# Editing an antibody Fv against an XRE family regulator

The starting design was an antibody Fv modelled against an XRE family transcriptional regulator from Parafrankia sp. EUN1f. All structures here were predicted, and the binding outcomes were computed from their interfaces rather than measured.

Target: MMAVMASTTVRVDGTEIRRRRIWLRYPQREMAAKIGMDQGYLSRLECGRRDRVSVQMLARIEAHLGRLDEPASTPRPSIPVESS

Starting design: VH: QVQLQQSDAELVKPGASVKISCKASGYTFTRYIMHWAKQKPEQGLEWIGYIDPKKGSTKYNEKFKGKATLTADKSSSTAYMQLNSLTSEDSAVYFCKRGHLDHWGQGTTLTVSS VL: DIQMTQSPASLSVSVGETVTITCRASENIFFGLAWYQQKQGKSPQLLVYATEELGDGVPSRFSGSGSGTQYSLKINSLQSEDFGSYYCQHFRNYPYTFGGGTRLEIK

Folding the sequences together gives this model.
């Protein structure tokens, strides 16, 4: 069991997480539940008040949103805030 | 409805090059990454790489660097894969695939025969 | 590269039975796994992504599960249209390798 490494964290771009989640029409509460994150923490990530997640949590986010170091490949816009 | 229409089967000689096309319709071409995969008869699938058709940026499986070149033409909503220096090991069915979500092209059979 | 070991390679079962297909990754893939169905002479089609999320229009008799390095696809109450080949694929790191496949034959 590799429990001792659960606290390794990485910086993430919370703005990109928010953009992809909204693009997928994924309610914040539902996504938080699916990835096993406190919704308040996801909210703070998305607004920039927090910027770190565990390596394991990043992998769960990316299983749903795609790798954050790849271009977005999501099907539907749901927010008019995109500029390019 | 979403459709990915690939070019017809190819029969080519060793050492040649081929360019397989994948024409997209029924959705906004530039909003989805296009993946490519190889399937040999009676063997499994191999991931070749992807192209972002909006930016033209690519990512390749190292196994296929130098073998495959991925491009996209936004004006025709068509993705392309060029395969170079063909050998019998390149004989396979090749698929294009839209992102994670669902849609594969019908496949293009490539036969490399001397 | 992450190796995906899929088992069984083939399986012969009757309509109405329950089938489980497994994929083992050579390292933790953190739920980044999809399952595809490929009928003879056809393209693969998505069944499951993110370990347990069903693709659009996929019957609920299909379910995915797993974590870490061990993942499974379960087919409850097998139907005649379910025969064909099944593949897993991971999306953890490049290259996005596939499992070797499982051929499901209906008795």
């Amino acid at each position: 069991m590799m429990a001792v490494m659960a606290s390794t964290t990485v910086r993430v771009d919370g703005t990109e997480i928010r953009r992809r989640r909204i693009w997928l029409r994924y309610p914040q509460r539902e996504m938080a539940a699916k990835i096993g994150m406190d919704q308040g923490y996801l909210s703070r990530l998305e607004c920039g008040r927090r910027d770190r997640v565990s390596v394991q949590m990043l992998a769960r986010i990316e299983a749903h949103l795609g790798r954050l170091d790849e271009p977005a490949s999501t099907p539907r816009p749901s927010i008019p805030v995109e500029s390019s | 409805q979403v459709q990915l229409q690939q070019s017809d089967a190819e029969l080519v000689k060793p050492g040649a090059s081929v360019k397989i096309s994948c024409k997209a319709s029924g959705y906004t071409f530039t909003r989805y990454i296009m993946h490519w995969a190889k399937q040999k008869p009676e063997q499994g699938l191999e991931w070749i790489g992807y192209i972002d058709p909006k930016k033209g940026s690519t990512k390749y499986n190292e196994k296929f660097k130098g073998k495959a070149t991925l491009t996209a033409d936004k004006s025709s909503s068509t993705a392309y894969m060029q395969l170079n220096s063909l050998t019998s090991e390149d004989s396979a069915v090749y698929f294009c695939k839209r992102g994670h979500l669902d849609h594969w092209g019908q496949g293009t059979t490539l036969t490399v025969s001397s | 590269d992450i190796q995906m070991t899929q088992s069984p390679a083939s399986l012969s079962v009757s309509v109405g039975e329950t089938v489980t297909i497994t994929c083992r990754a050579s390292e933790n893939i953190f739920f980044g796994l999809a399952w595809y169905q490929q009928k003879q002479g056809k393209s693969p089609q998505l069944l499951v992504y993110a370990t347990e999320e069903l693709g659009d229009g996929v019957p609920s008799r299909f379910s995915g599960s797993g974590s870490g390095t061990q993942y499974s696809l379960k087919i409850n109450s097998l139907q005649s249209e379910d025969f064909g080949s099944y593949y897993c694929q991971h999306f953890r790191n490049y290259p996005y390798t596939f499992g070797g496949g499982t051929r499901l034959e209906i008795k």

Binder residues carry VH or VL and are numbered sequentially along each chain; unprefixed residues belong to the target.

VL lay against helical residues K34, Q56, A59, R60, A63 and H64, while its CDR-L3 loop hydrogen-bonded to loop residues R67 and E70. VH followed that target loop from E70 to P75. Each step edited the parent, meaning the best design so far.

## Step 1: VH D52->E / VL Y96->G

VH D52 rested against P71, while VL Y96 touched R67 and hydrogen-bonded to E70. The edits decreased predicted affinity. No reliable pose emerged; losing the tyrosine's ring and hydroxyl was a plausible cause, although neither edit was isolated.

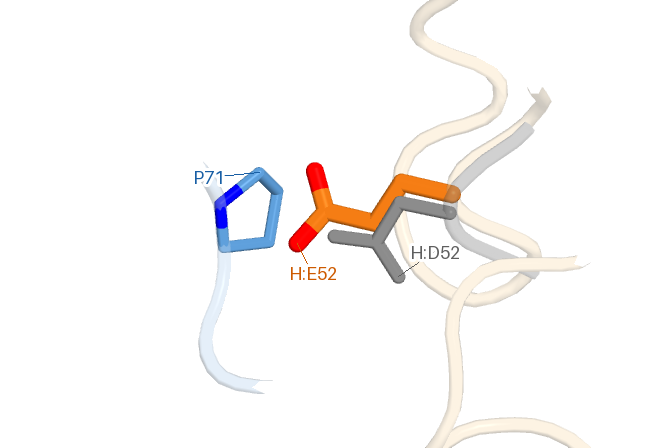
VH D52->E on the parent's pose near P71, with the old side chain gray, the new orange and target residues blue. In every panel, a dashed line is a polar contact in that particular model; the text follows the consensus of the predictions, so the two can differ.

## Step 2: VL N93->L / VL Y94->A

VL N93 hydrogen-bonded to R67; VL Y94 lay against R67 and E70, bonding to the latter. With these edits, the binder was predicted to grip worse. Its placement was uncertain, but neither new side chain can hydrogen-bond, which may have mattered.

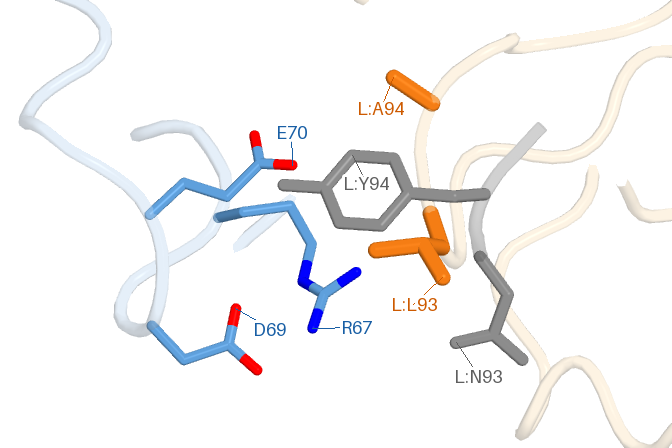
VL N93->L / VL Y94->A with R67, D69 and E70.

## Step 3: VL F31->R / VL R92->L

VL F31 leaned on R60, and the backbone of VL R92 hydrogen-bonded to R67. The pair made modelled binding weaker, leaving no dependable pose. An arginine near R60 could be repelled, but either edit might have been responsible.

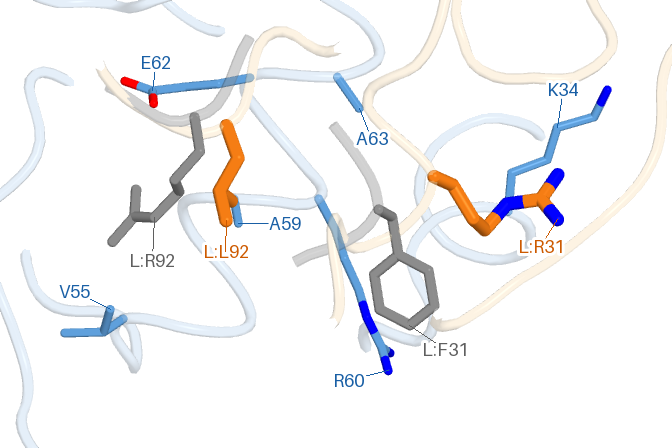
VL F31->R / VL R92->L with K34, A59, R60 and E62.

## Step 4: VH D52->G / VL Y96->F

VH D52 met P71, and VL Y96 met R67 and hydrogen-bonded to E70. In the parent, these replacements seemed unfavorable to predicted binding. The new contacts were unresolved. Phenylalanine lacks the hydroxyl for E70, and glycine may have loosened CDR-H2.

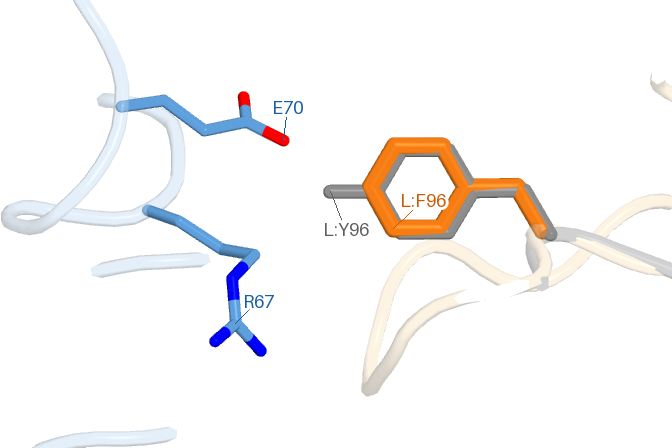
VL Y96->F on the parent's pose, beside R67 and E70.

## Step 5: VL Y94->D / VL Y96->N

Both tyrosines touched R67 and hydrogen-bonded to E70. Replacing them lowered computed affinity, and the complex could not be placed reliably. Shorter side chains probably fell short of those partners, and aspartate may have repelled D69 and E70.

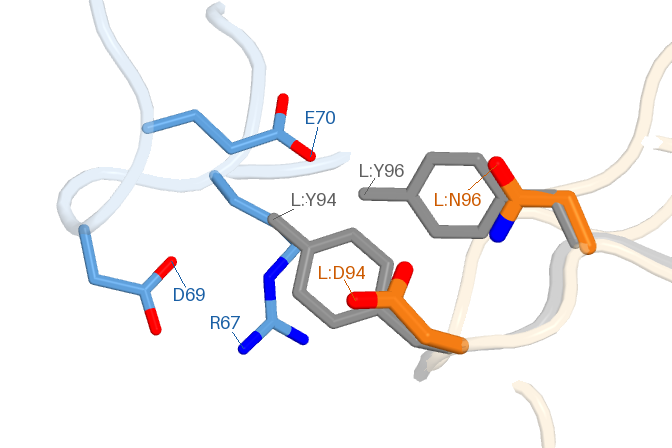
VL Y94->D / VL Y96->N on the parent's pose, with R67, D69 and E70.

## Step 6: VL R92->L

VL R92, bonded through its backbone to R67, was now edited alone. With leucine, the modelled grip was worse and the pose uncertain. Leucine retains that backbone, so the bond did not explain the loss. This edit could also have accounted for step 3.

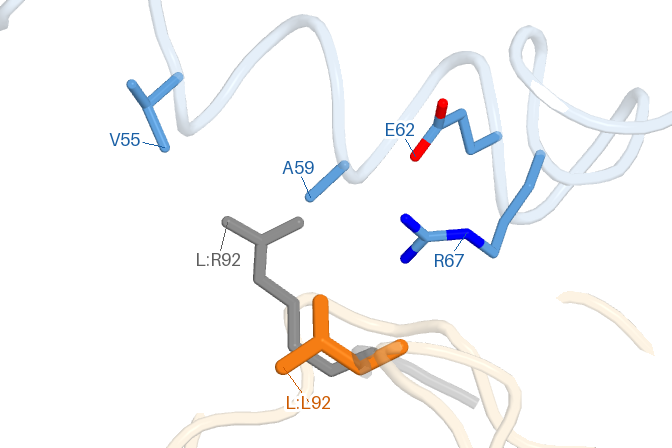
VL R92->L with V55, A59, E62 and R67.

## Step 7: VH Y32->R / VL Y94->W

VH Y32 touched T74; VL Y94 contacted R67 and bonded to E70. The edits made predicted binding weaker, with no trustworthy pose. Tryptophan's bulk and missing hydroxyl may have mattered, as might the added VH charge.

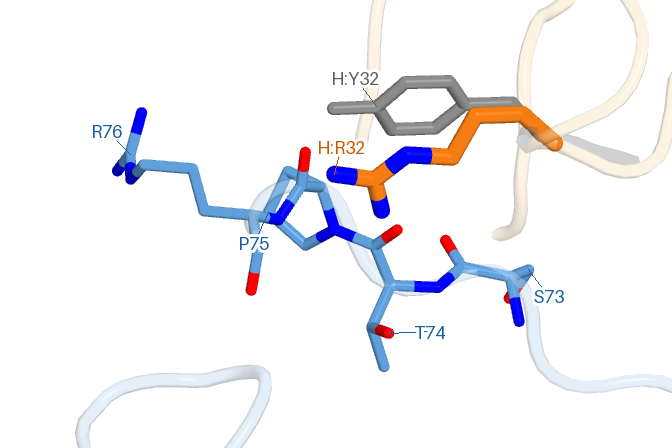
VH Y32->R on the parent's pose, along S73 to R76.

## Step 8: VH R31->H / VL R92->K

VH R31 grazed A72, S73 and T74, while the VL R92 backbone bonded to R67. This combination appeared unfavorable in the prediction. Lysine preserved the VL charge, but without a settled pose the cause remained unclear. The starting design was still the parent.

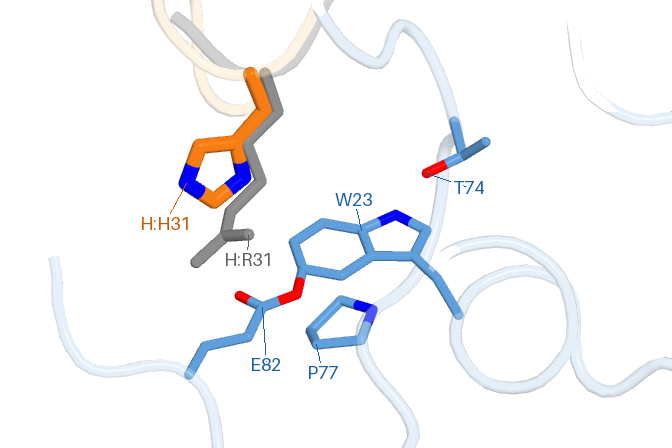
VH R31->H on the parent's pose, with W23, T74, P77 and E82.

## Step 9: VH I33->A / VL F91->Y

VH I33 sat against P71 and S73; VL F91 only brushed R67. The edits greatly increased predicted affinity, and both were carried forward.

VL Y91 nestled against A63 and hydrogen-bonded to its backbone, while VH A33 retained P71. VH H35 gained a hydrogen bond to E70 and VL R92 reached A59, though VL Y94 lost its packing against E70. The added hydroxyl may have anchored the helix while alanine made room for the loop; their contributions were not separated.

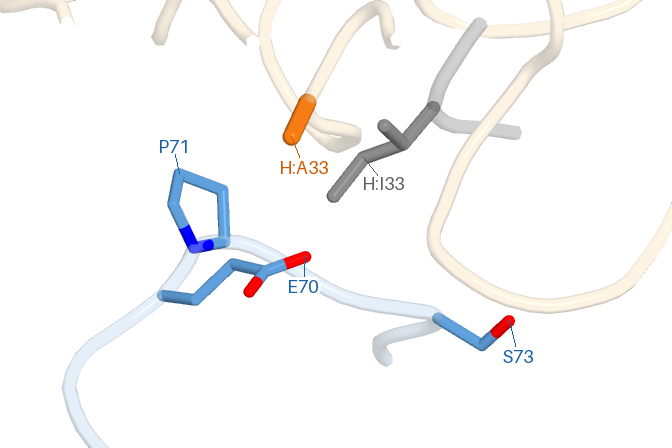
VH I33->A with E70, P71 and S73.

## Step 10: VL F31->M

VL F31 lay against R60. With methionine, the binder was predicted to grip about the same, and the parent stayed. VL M31 merely skimmed A63, suggesting that the ring's contact with R60 was dispensable.

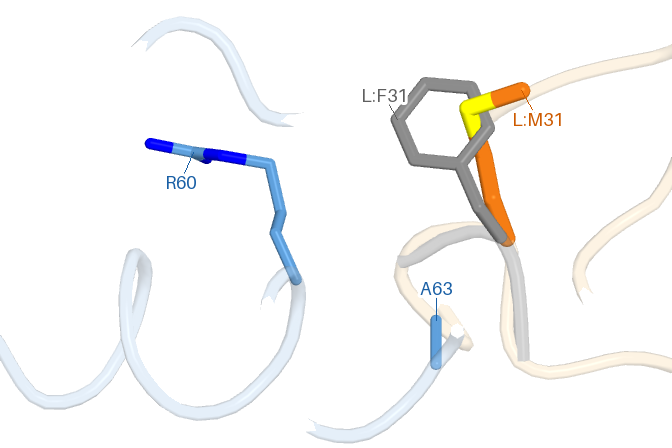
VL F31->M with R60 and A63.

## Step 11: VH Y32->P

In this parent, VH Y32 contacted A72 and S73. Proline made computed binding stronger and was kept. It only grazed P71 and A72, while VL Y94 switched its hydrogen bond from E70 to D69. Proline restricts the backbone, so the benefit may have come from shaping CDR-H1.

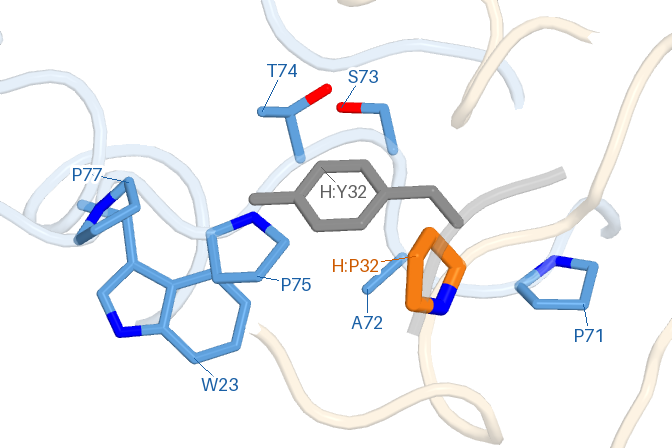
VH Y32->P with W23 and the stretch from P71 to P75.

## Step 12: VH H35->I / VH G99->N

VH H35 hydrogen-bonded to E70, which VH G99 touched lightly. The edits seemed highly unfavorable to predicted binding, and no clear pose remained. Isoleucine cannot supply histidine's bond, and asparagine may have crowded a space that glycine left open.

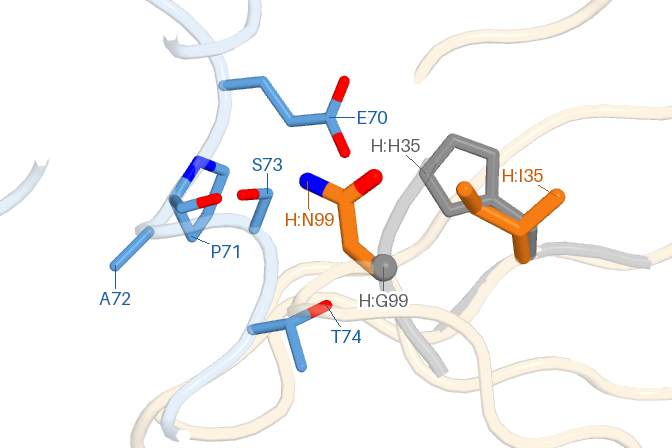
VH H35->I / VH G99->N on the parent's pose, along E70 to T74.

## Step 13: VL G32->D / VL Y96->R

VL G32 brushed A63; VL Y96 rested on R67 and bonded to E70. These changes sharply decreased modelled affinity and left the contacts undetermined. Arginine might have repelled R67, or aspartate might have crowded the helix.

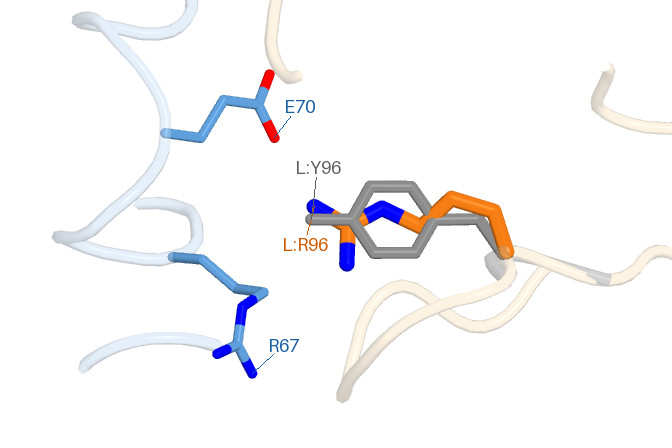
VL Y96->R on the parent's pose, near R67 and E70.

## Step 14: VH D52->N

VH D52 lay against P71. With asparagine, the expected grip was about the same, so the edit was not adopted. The similarly shaped VH N52 preserved that contact, suggesting the charge was unnecessary.

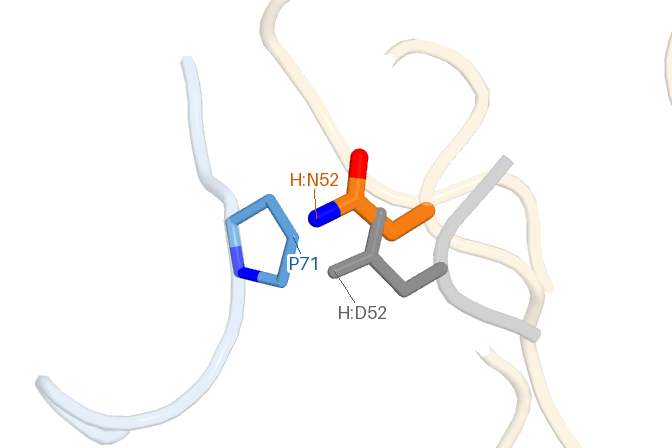
VH D52->N beside P71.

## Step 15: VH R31->S / VH D52->N

VH R31 grazed W23, P71 and A72, and VH D52 contacted P71. Together the edits made predicted binding stronger, giving a new parent.

VH S31 skimmed P71 through T74, and VH N52 held P71. VH P32 settled against A72, while VH H100 lost S73. Since VH D52->N alone was neutral, serine probably made the difference, alone or in combination, perhaps by letting CDR-H1 sit closer.

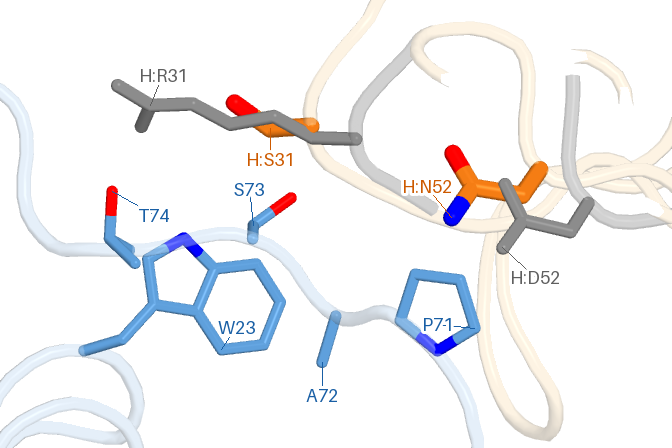
VH R31->S / VH D52->N with W23 and P71 to T74.

## Step 16: VH Y50->R / VL Y91->R

VH Y50 lay against E70 and P71 and hydrogen-bonded to the D69 backbone; VL Y91 held A63. The arginines appeared strongly unfavorable to computed binding.

VH R50 formed a salt bridge with E70, and VL Y94 bonded to E70 again, but VL R91 found no stable partner. VH P32 lost A72, and VH A33 lost its E70 contact and its backbone bond to P71. The new charge pairing apparently could not offset the poorer fit.

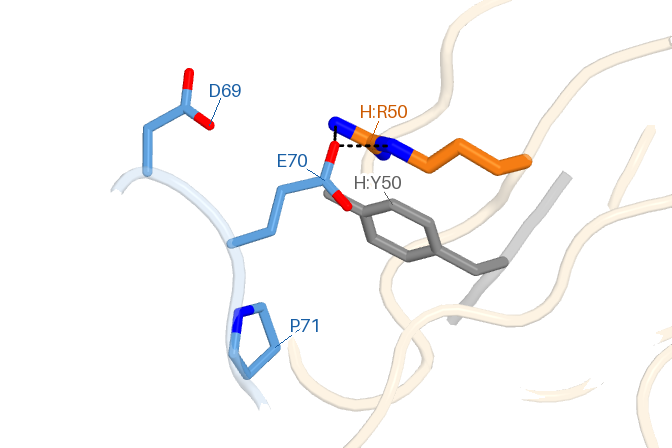
VH Y50->R with D69, E70 and P71.

## Step 17: VH T28->G / VL Y91->W

VH T28 had no consistent target contact, whereas VL Y91 bonded to the A63 backbone. The edits greatly reduced predicted affinity.

Neither new residue engaged the target steadily, and the pose moved. VH P32 and VH A33 lost the same contacts as in step 16, and VL Y94 again bonded to E70. Replacing the tyrosine was the likelier cause, though it was not isolated.

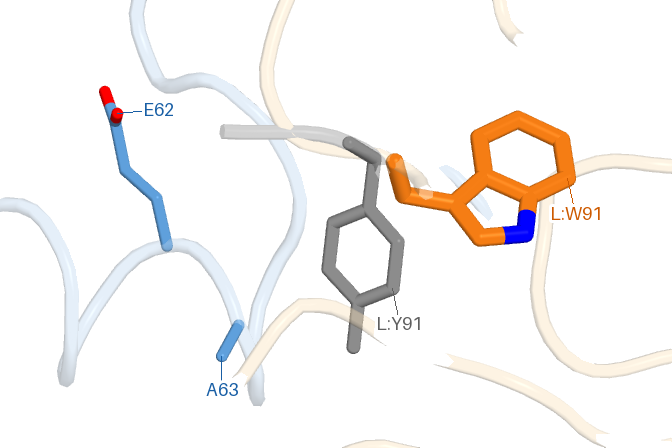
VL Y91->W with E62 and A63.

## Step 18: VH A33->L

VH A33 fitted against E70 and P71, with a backbone-to-backbone hydrogen bond to P71. With leucine, the modelled grip was far worse.

VH L33 still touched both residues, but the bond disappeared and the binder shifted. VH P32 lost A72, VH H35 its bond to E70, and VH Y50 its packing there, although VL Y94 bonded to E70. The larger side chain probably held the backbones apart.

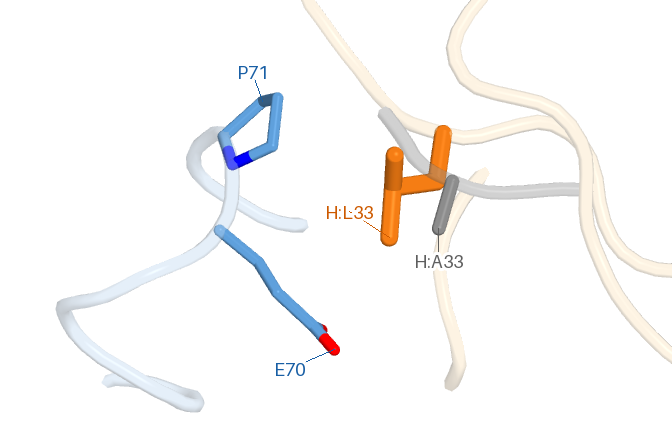
VH A33->L with E70 and P71.

## The resulting design

The best design came from step 15 and was predicted to bind far better than the start, with a confidently modelled interface. It carried VH R31->S / VH Y32->P / VH I33->A / VH D52->N / VL F91->Y.

Final design: VH: QVQLQQSDAELVKPGASVKISCKASGYTFTSPAMHWAKQKPEQGLEWIGYINPKKGSTKYNEKFKGKATLTADKSSSTAYMQLNSLTSEDSAVYFCKRGHLDHWGQGTTLTVSS VL: DIQMTQSPASLSVSVGETVTITCRASENIFFGLAWYQQKQGKSPQLLVYATEELGDGVPSRFSGSGSGTQYSLKINSLQSEDFGSYYCQHYRNYPYTFGGGTRLEIK

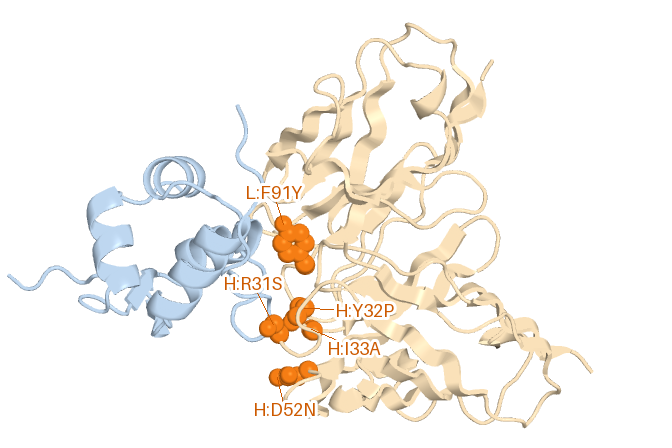
The final complex, with the target pale blue, the binder pale orange and side chains that differ from the start as orange spheres.

## What this target wants from a binder

The predictions favored a close fit to the target loop from R67 to S73. Compact VH S31, VH P32 and especially VH A33 suited the stretch around P71. Hydrogen-bonding side chains suited the charged stretch: VH H35 and VL Y96 for E70, VH Y50 and VL Y94 for D69, and VL N93 for R67. On the helix, the favored designs had VL Y91 bonded to the A63 backbone and VL R92 against A59.

The predictions tolerated methionine at VL 31 and asparagine at VH 52. They disfavored leucine at VH 33 or VL 92, and every pair of edits that replaced VH H35, VH Y50 or a CDR-L3 tyrosine, even when a salt bridge was gained.